Scientist: The site on the target, YjbR protein from Actinomycetota, is crowded with carboxylates beside a stretch of alanine and glycine. How does a minibinder cover a surface whose charged groups are so comfortable in water?

The target is MVTEDDVRRLALALPEAVEKTMYGTPAFYVRGKWFARVREEGDVLVLPVGSEEEKAGLIAADPGAFFTTPHYDGSATVLVRFGAVDAEELGELLTDAWRLRAPGRLVAAFDTSPPPDRRLRGQGRRTRPGAGGAGDGERGDRRTA

The starting binder is MVARVLGFFLRNLLALPEEDQRKVIDVAEYGFRYLASLPEKPTPHETKKEMRELLRQQFPGWDDSKIRLFASGLIIIYLIMRQ

Folding the sequences together gives this model.
């Protein structure tokens, strides 16, 4: 069962995420923009989603976990009973909310996964064309040409 | 509302290449049959996890939001059908 501490851990694992207090409860920001907030009751997470259609789909597919209130009518903001979802699903939702708020370059860097064999380079440095230290910043796609 | 969600799902399905449309339909056919075959009614969590896993197997390049979009649509269709 997901707790508020789990929400905090998952949200703060995202690049440049910071916690602030909003109306006495935790709220999570990236570059000054809110992407998740714990509601005053302490068991509901408020977060943006990509569209009103995505919001409606989440609620229709699992009304026990997802809901809305009149305050949020007409917006792409959904309420989540975080005790009714698991950590994997909550992490995905938080990540997507963060993507909606974070600068595009930060999102692009995050979405560009390092090659799986990077954790296997324990035998020192290797330089490949386009992957070496010279200009090796990972930006967007495979800019390593 | 269900009708709006299903319309959105269909629009996104029809925007896929024909091969991918067929894969989504194959996921639906297999997933609905599998969930219906379980000895007890699956929980919402189990239903979501199964649909997401099946879609990820067919579409390893889709991001999480795309997986959730199609999973939500399939789950809604499944819930309507199992009545």
């Amino acid at each position: 069962m997901v707790t508020e501490d789990d929400v905090r851990r998952l949200a703060l694992a995202l690049p440049e995420a910071v916690e602030k207090t909003m109306y006495g409860t935790p709220a999570f920001y990236v570059r000054g923009k809110w992407f998740a907030r714990v509601r005053e009751e302490g068991d509901v997470l408020v977060l943006p989603v990509g569209s009103e259609e995505e919001k409606a789909g989440l609620i229709a597919a699992d009304p026990g976990a997802f809901f809305t209130t009149p305050h949020y009518d007409g917006s792409a903001t959904v309420l989540v009973r975080f005790g009714a979802v698991d950590a994997e699903e909550l992490g995905e939702l938080l990540t997507d909310a963060w993507r909606l708020r974070a600068p595009g370059r930060l999102v692009a860097a995050f979405d560009t996964s390092p090659p799986p064999d990077r954790r296997l380079r324990g035998q020192g440095r290797r330089t490949r064309p386009g992957a070496g230290g010279a200009g090796d910043g990972e930006r967007g796609d495979r800019r390593t040409a | 509302m269900v009708a709006r969600v299903l319309g959105f799902f269909l629009r996104n399905l029809l925007a896929l290449p024909e091969e991918d449309q067929r894969k989504v339909i194959d996921v639906a056919e297999y997933g609905f049959r599998y969930l219906a075959s379980l000895p007890e009614k699956p929980t919402p969590h189990e239903t979501k996890k199964e649909m997401r896993e099946l879609l990820r197997q067919q579409f390893p390049g889709w991001d999480d939001s795309k997986i959730r979009l199609f999973a939500s649509g399939l789950i809604i269709i499944y819930l309507i059908m199992r009545q």

Colleague: We can compare a ranked series of binder mutations, each against the baseline, the best design so far. All structures and outcomes are computed predictions, with nothing measured in a lab.

Scientist: Is the first trial, Arg68 to Pro in helix 4, harmful or helpful?

Colleague: Very harmful, by prediction. Arg68 forms salt bridges with the target's Glu54, Glu92 and Asp96 and rests against its Leu93. With proline, no reliable complex emerges. It removes the charge and probably distorts the helix too.

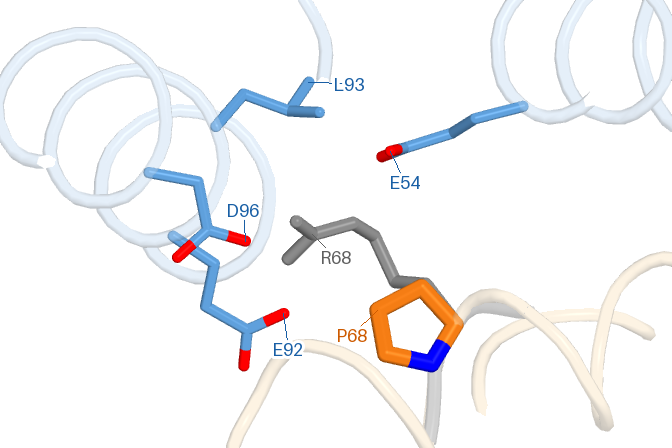
Arg68 to Pro overlaid on the earlier pose, with the old side chain gray, the new one orange, and target Glu54, Glu92, Leu93 and Asp96 blue. The close-ups each come from a single predicted structure, whose polar contacts are dashed; the description keeps to bonds found in a majority of the models.

Scientist: Does Ile75 to Tyr, in helix 4, weaken or strengthen binding?

Colleague: It greatly weakens predicted binding. Ile75 sits against the target's Ala61, while the variant cannot be placed with confidence. A large aromatic ring probably doesn't fit there.

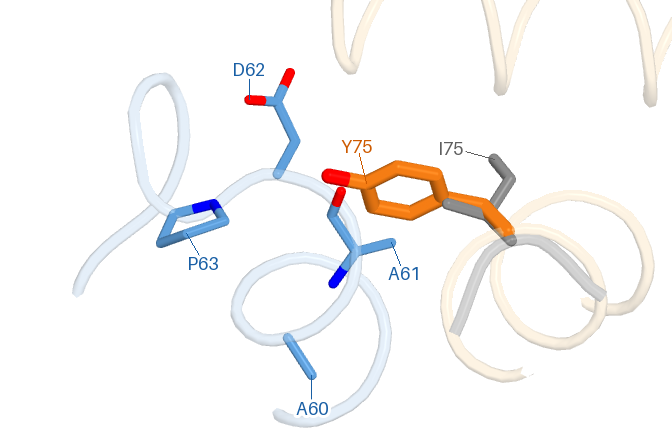
Ile75 to Tyr on the earlier pose, near target Ala60, Ala61, Asp62 and Pro63.

Scientist: How does Arg4 to Val look, in helix 1?

Colleague: Unremarkable, with modelled binding about unchanged. A salt bridge to the target's Glu53 becomes a glancing contact, so that pairing seems dispensable.

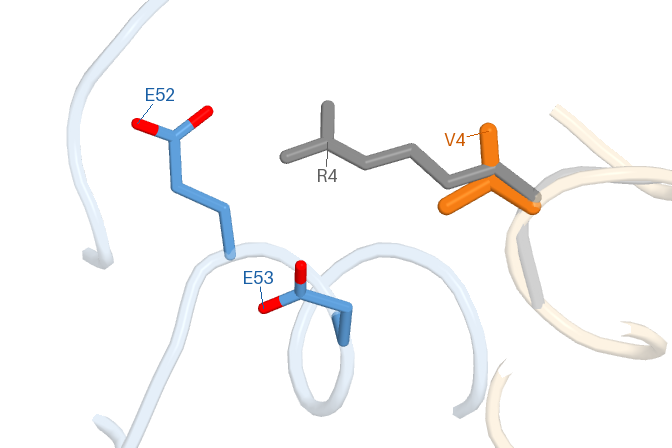
Arg4 to Val, near target Glu52 and Glu53.

Scientist: Does Arg56 to Lys, in helix 3, make it bind better?

Colleague: Yes, predicted binding goes up. Arginine only grazes the target's Glu92, whereas lysine forms salt bridges with Glu88 and Glu92. The better-placed charge apparently outweighs the loss of binder Arg68's bridge to that same Glu92. Lys56 joins the baseline.

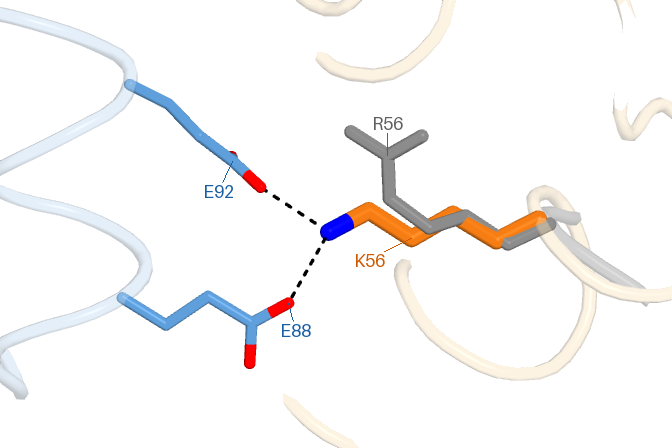
Arg56 to Lys, with the old binder on the new pose, near target Glu88 and Glu92.

Scientist: With Lys48 to Ser, in helix 3, would it lose grip?

Colleague: Yes, its grip is expected to loosen. Lys48 lies against the target's Asp62 and Glu89 and pairs with their charges; serine hardly reaches Glu89. The binder shifts, bringing its Pro44 against target Asp62 and its Ser65 into a hydrogen bond with target Glu54, but that seems not to make up for the shorter side chain.

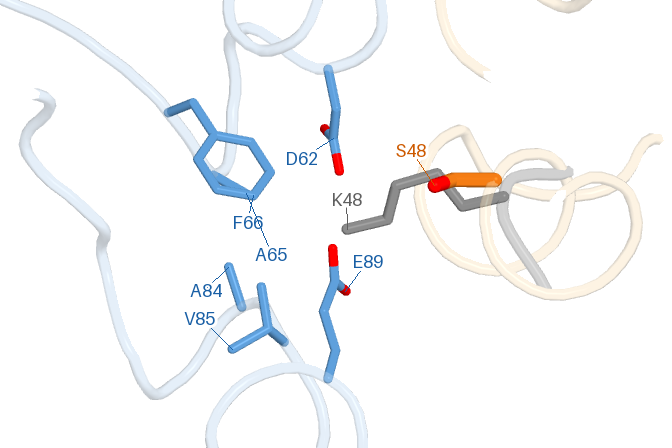
Lys48 to Ser, with target residues including Asp62 and Glu89.

Scientist: Does Arg4 to Glu help or harm the complex?

Colleague: Neither; the prediction is roughly neutral. In this baseline Arg4 merely brushes the target's Ala56, and glutamate finds no lasting partner as the binder shifts. Even reversing the charge seems tolerated.

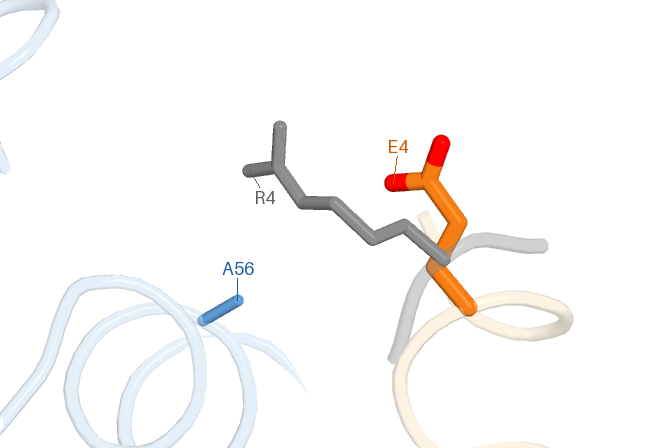
Arg4 to Glu, near target Ala56.

Scientist: Is binding stronger or weaker with Ser65 to His, in helix 4?

Colleague: Weaker, as modelled. Serine just reaches the target's Asp96; histidine presses against it and hydrogen-bonds to target Glu54. The binder moves, its Arg68 meeting target Leu58 while its Ser72 leaves target Gly57. The added bulk may unseat the helix.

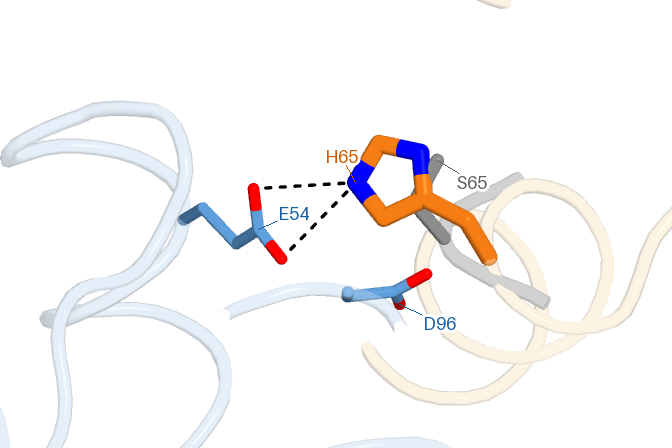
Ser65 to His, near target Glu54 and Asp96.

Scientist: How does Asp26 to Ile, in helix 2, look for binding?

Colleague: Much the same in the prediction. The pose shifts, but neither residue keeps any contact with the target.

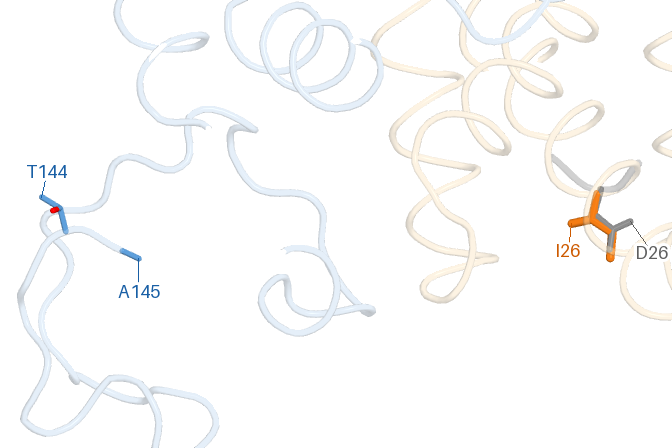
Asp26 to Ile, with target Thr144 and Ala145.

Scientist: Does Arg68 to Lys improve binding?

Colleague: No, it is predicted to bind worse. Lysine keeps the bridges to target Glu54 and Asp96, but leans on Glu54 instead of Leu93. The binder shifts, gaining contacts through its Met1, Arg4 and Pro44, while its Lys48 loses target Asp62 and its His45 stops resting on target Asp86. Arginine's shape probably matters as well as its charge.

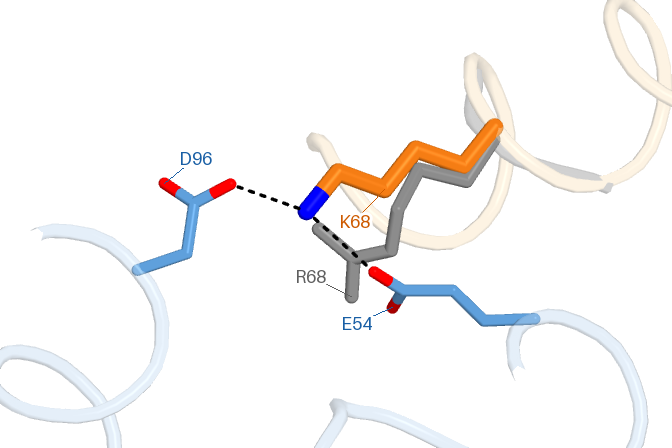
Arg68 to Lys, with the old binder on the new pose, near target Glu54 and Asp96.

Scientist: Would Arg52 to Gly, in helix 3, loosen the grip?

Colleague: Yes, the predicted grip loosens sharply. Arg52 lies along the target's Glu89 and forms a salt bridge with its Glu92. Glycine leaves no dependable pose, plausibly because it removes those contacts and destabilizes the helix.

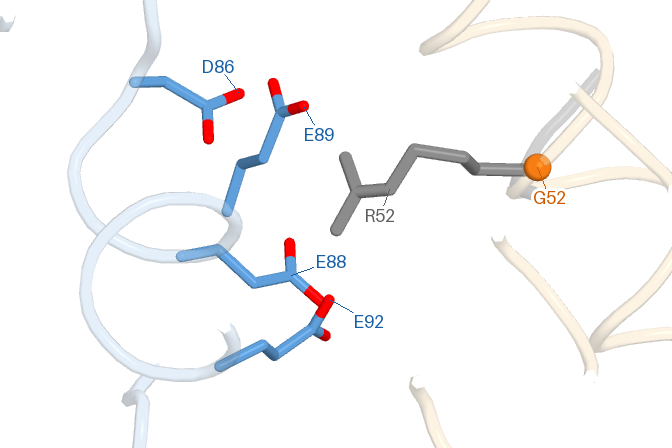
Arg52 to Gly on the earlier pose, near target Asp86, Glu88, Glu89 and Glu92.

Scientist: Is Asp64 to Ser, in helix 4, harmful or helpful?

Colleague: Helpful, the prediction says. Asp64 holds a negative charge close to the target's Glu92 and Asp96. Serine still touches Glu92 and hydrogen-bonds to Asp96, likely replacing repulsion with attraction. Binder Arg68 also gains packing with target Leu58, while binder Lys48 loses its packing with target Asp62. Ser64 joins the baseline.

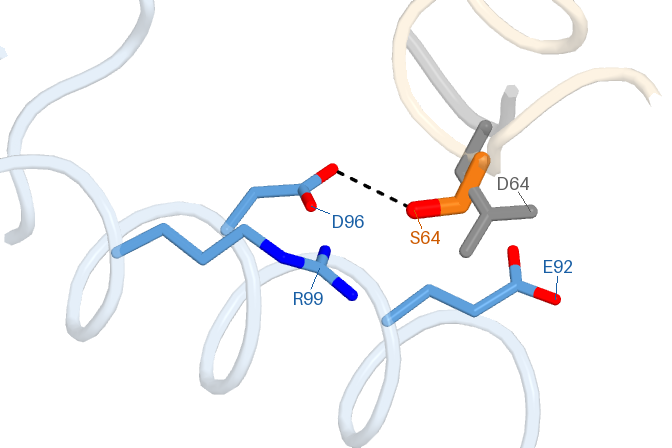
Asp64 to Ser, near target Glu92, Asp96 and Arg99.

Scientist: Does Lys48 to Ile weaken or strengthen binding?

Colleague: Neither; computed binding holds steady. The bridges to target Asp62 and Glu89 go, but isoleucine rests against Asp62. In the shifted pose, binder Arg52 moves its bridge from target Glu92 to Glu89, and binder His45 trades target Asp86 for the Ala84 backbone. Given serine's result here, bulk may matter more than charge.

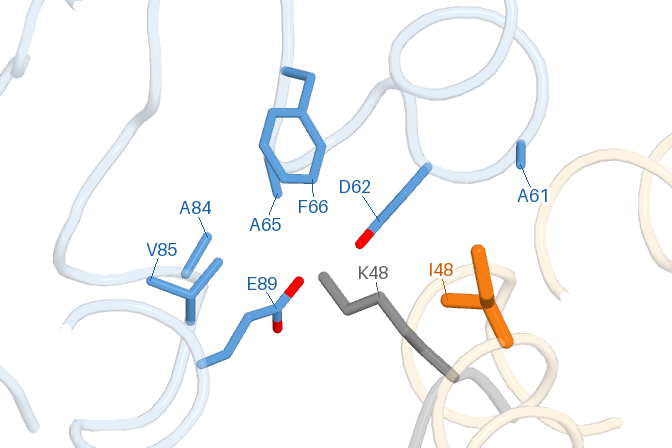
Lys48 to Ile, with target residues including Asp62, Ala84 and Glu89.

Scientist: How does Pro44 to Tyr look, in helix 3?

Colleague: Poor; predicted binding deteriorates. Proline skims the target's Asp62, whereas tyrosine lies against Asp62 and Pro63. The binder shifts, and its Lys48 also settles against that aspartate. These added contacts don't explain the decline.

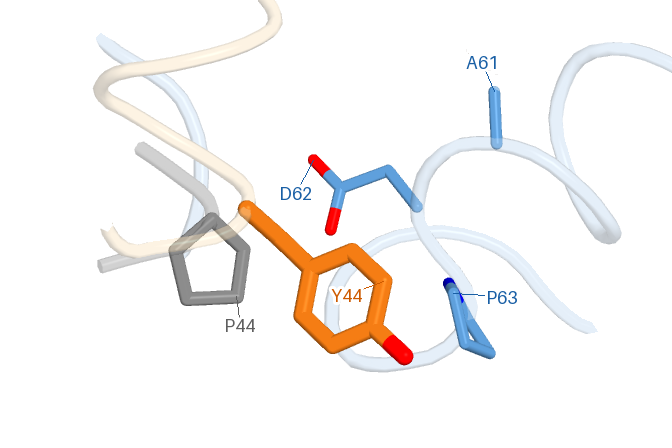
Pro44 to Tyr, near target Ala61, Asp62 and Pro63.

Scientist: Does Glu19 to Ser, in helix 2, make it bind better?

Colleague: No, modelled binding stays about the same, though the pose moves. Neither side chain steadily engages the target, so removing this acid probably relieves little repulsion.

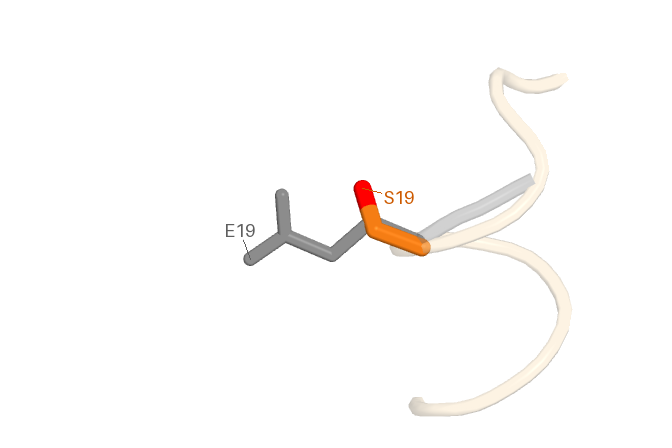
Glu19 to Ser, with the old binder on the new pose and no target residue close enough to draw.

Scientist: Would it lose grip with Lys66 to Thr, in helix 4?

Colleague: No, its expected grip is about the same. Neither residue holds on to the target. The binder shifts and its Ser65 loses a backbone hydrogen bond to target Asp96, at no evident cost.

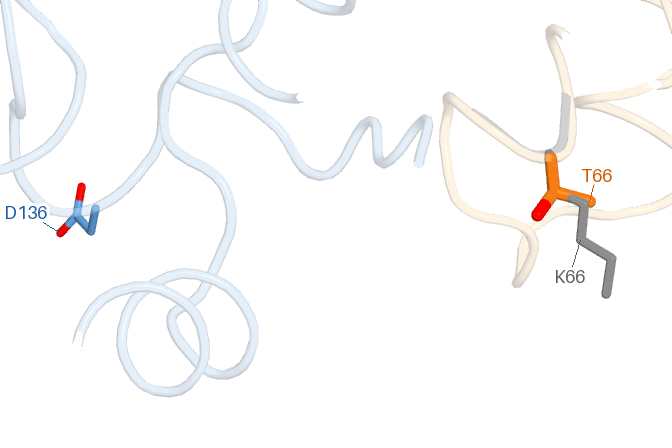
Lys66 to Thr, with target Asp136.

Scientist: Does Leu69 to Asn, in helix 4, harm or help?

Colleague: It is predicted to help. Leucine has no stable target contact, while asparagine nestles against target Glu54, and binder Arg4 gains a salt bridge to target Glu52. A polar amide plausibly suits these acidic surroundings better. Asn69 joins the baseline.

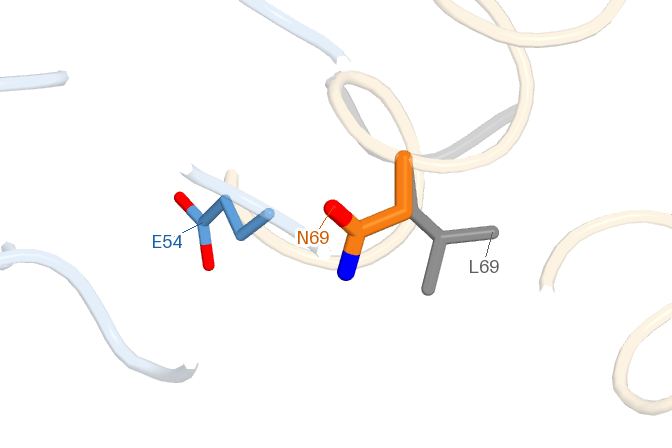
Leu69 to Asn, near target Glu54.

Scientist: Does Ile76 to Val, in helix 4, strengthen or weaken binding?

Colleague: Neither, as computed. Valine covers the target's Ala60 and Ala61 just as isoleucine does, and binder Arg4 adds packing against target Glu52. Isoleucine's extra carbon seems unnecessary.

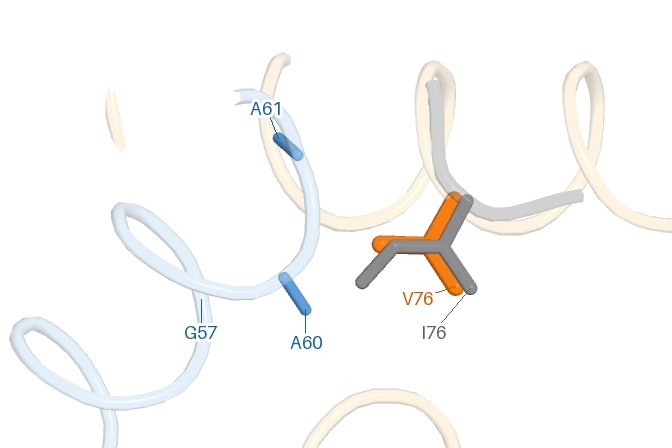
Ile76 to Val, near target Gly57, Ala60 and Ala61.

Scientist: How does Arg52 to His look for binding?

Colleague: Poor; modelled binding falls. Arginine reaches the target's Glu89 and Glu92, but histidine holds neither, probably because it is shorter and mostly uncharged. Binder Lys49 gains a bridge to target Glu88, while binder Arg68 loses packing against target Glu54.

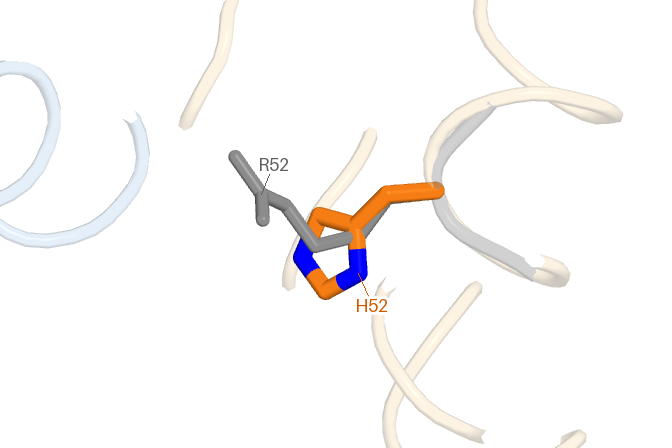
Arg52 to His, with the old binder on the new pose and no target residue close enough to draw.

Scientist: Which design ranks highest overall?

Colleague: The one carrying Arg56 to Lys, Asp64 to Ser and Leu69 to Asn. It ranks far above the start, with a confidently predicted interface.

Its sequence is MVARVLGFFLRNLLALPEEDQRKVIDVAEYGFRYLASLPEKPTPHETKKEMRELLKQQFPGWDSSKIRNFASGLIIIYLIMRQ

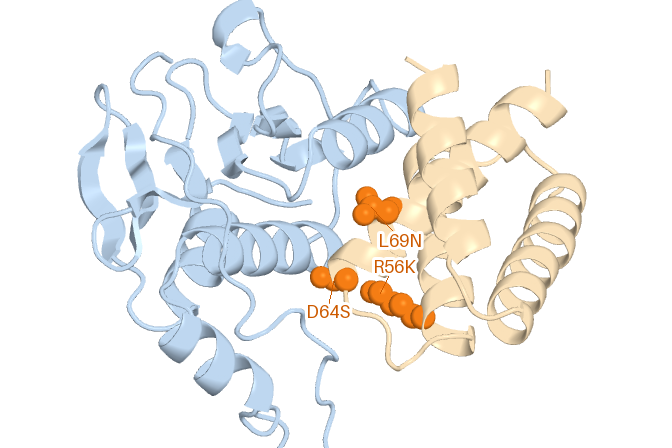
The final complex, with the target pale blue, the binder pale orange, and side chains that differ from the start as orange spheres.

Scientist: So what does this target want from a binder?

Colleague: The predictions favor well-placed positive charges on helices 3 and 4: Arg52 reaching target Glu92, Lys56 reaching target Glu88 and Glu92, and Arg68 reaching target Glu54 and Asp96. Beside those acids they favor compact, neutral polar residues, the binder's Ser64, Ser65 and Asn69. Binder position 48 seems to need some bulk, from lysine or isoleucine. Aliphatic side chains suit the target's alanines, with isoleucine at binder position 75 and isoleucine or valine at 76. Binder positions 4, 19, 26 and 66 tolerate the mutations tried.

On the binder, the predictions argue against an acid at 64, serine at 48, bulky rings at 44, 65 or 75, and replacing Arg52 or Arg68, above all with helix-breaking glycine or proline.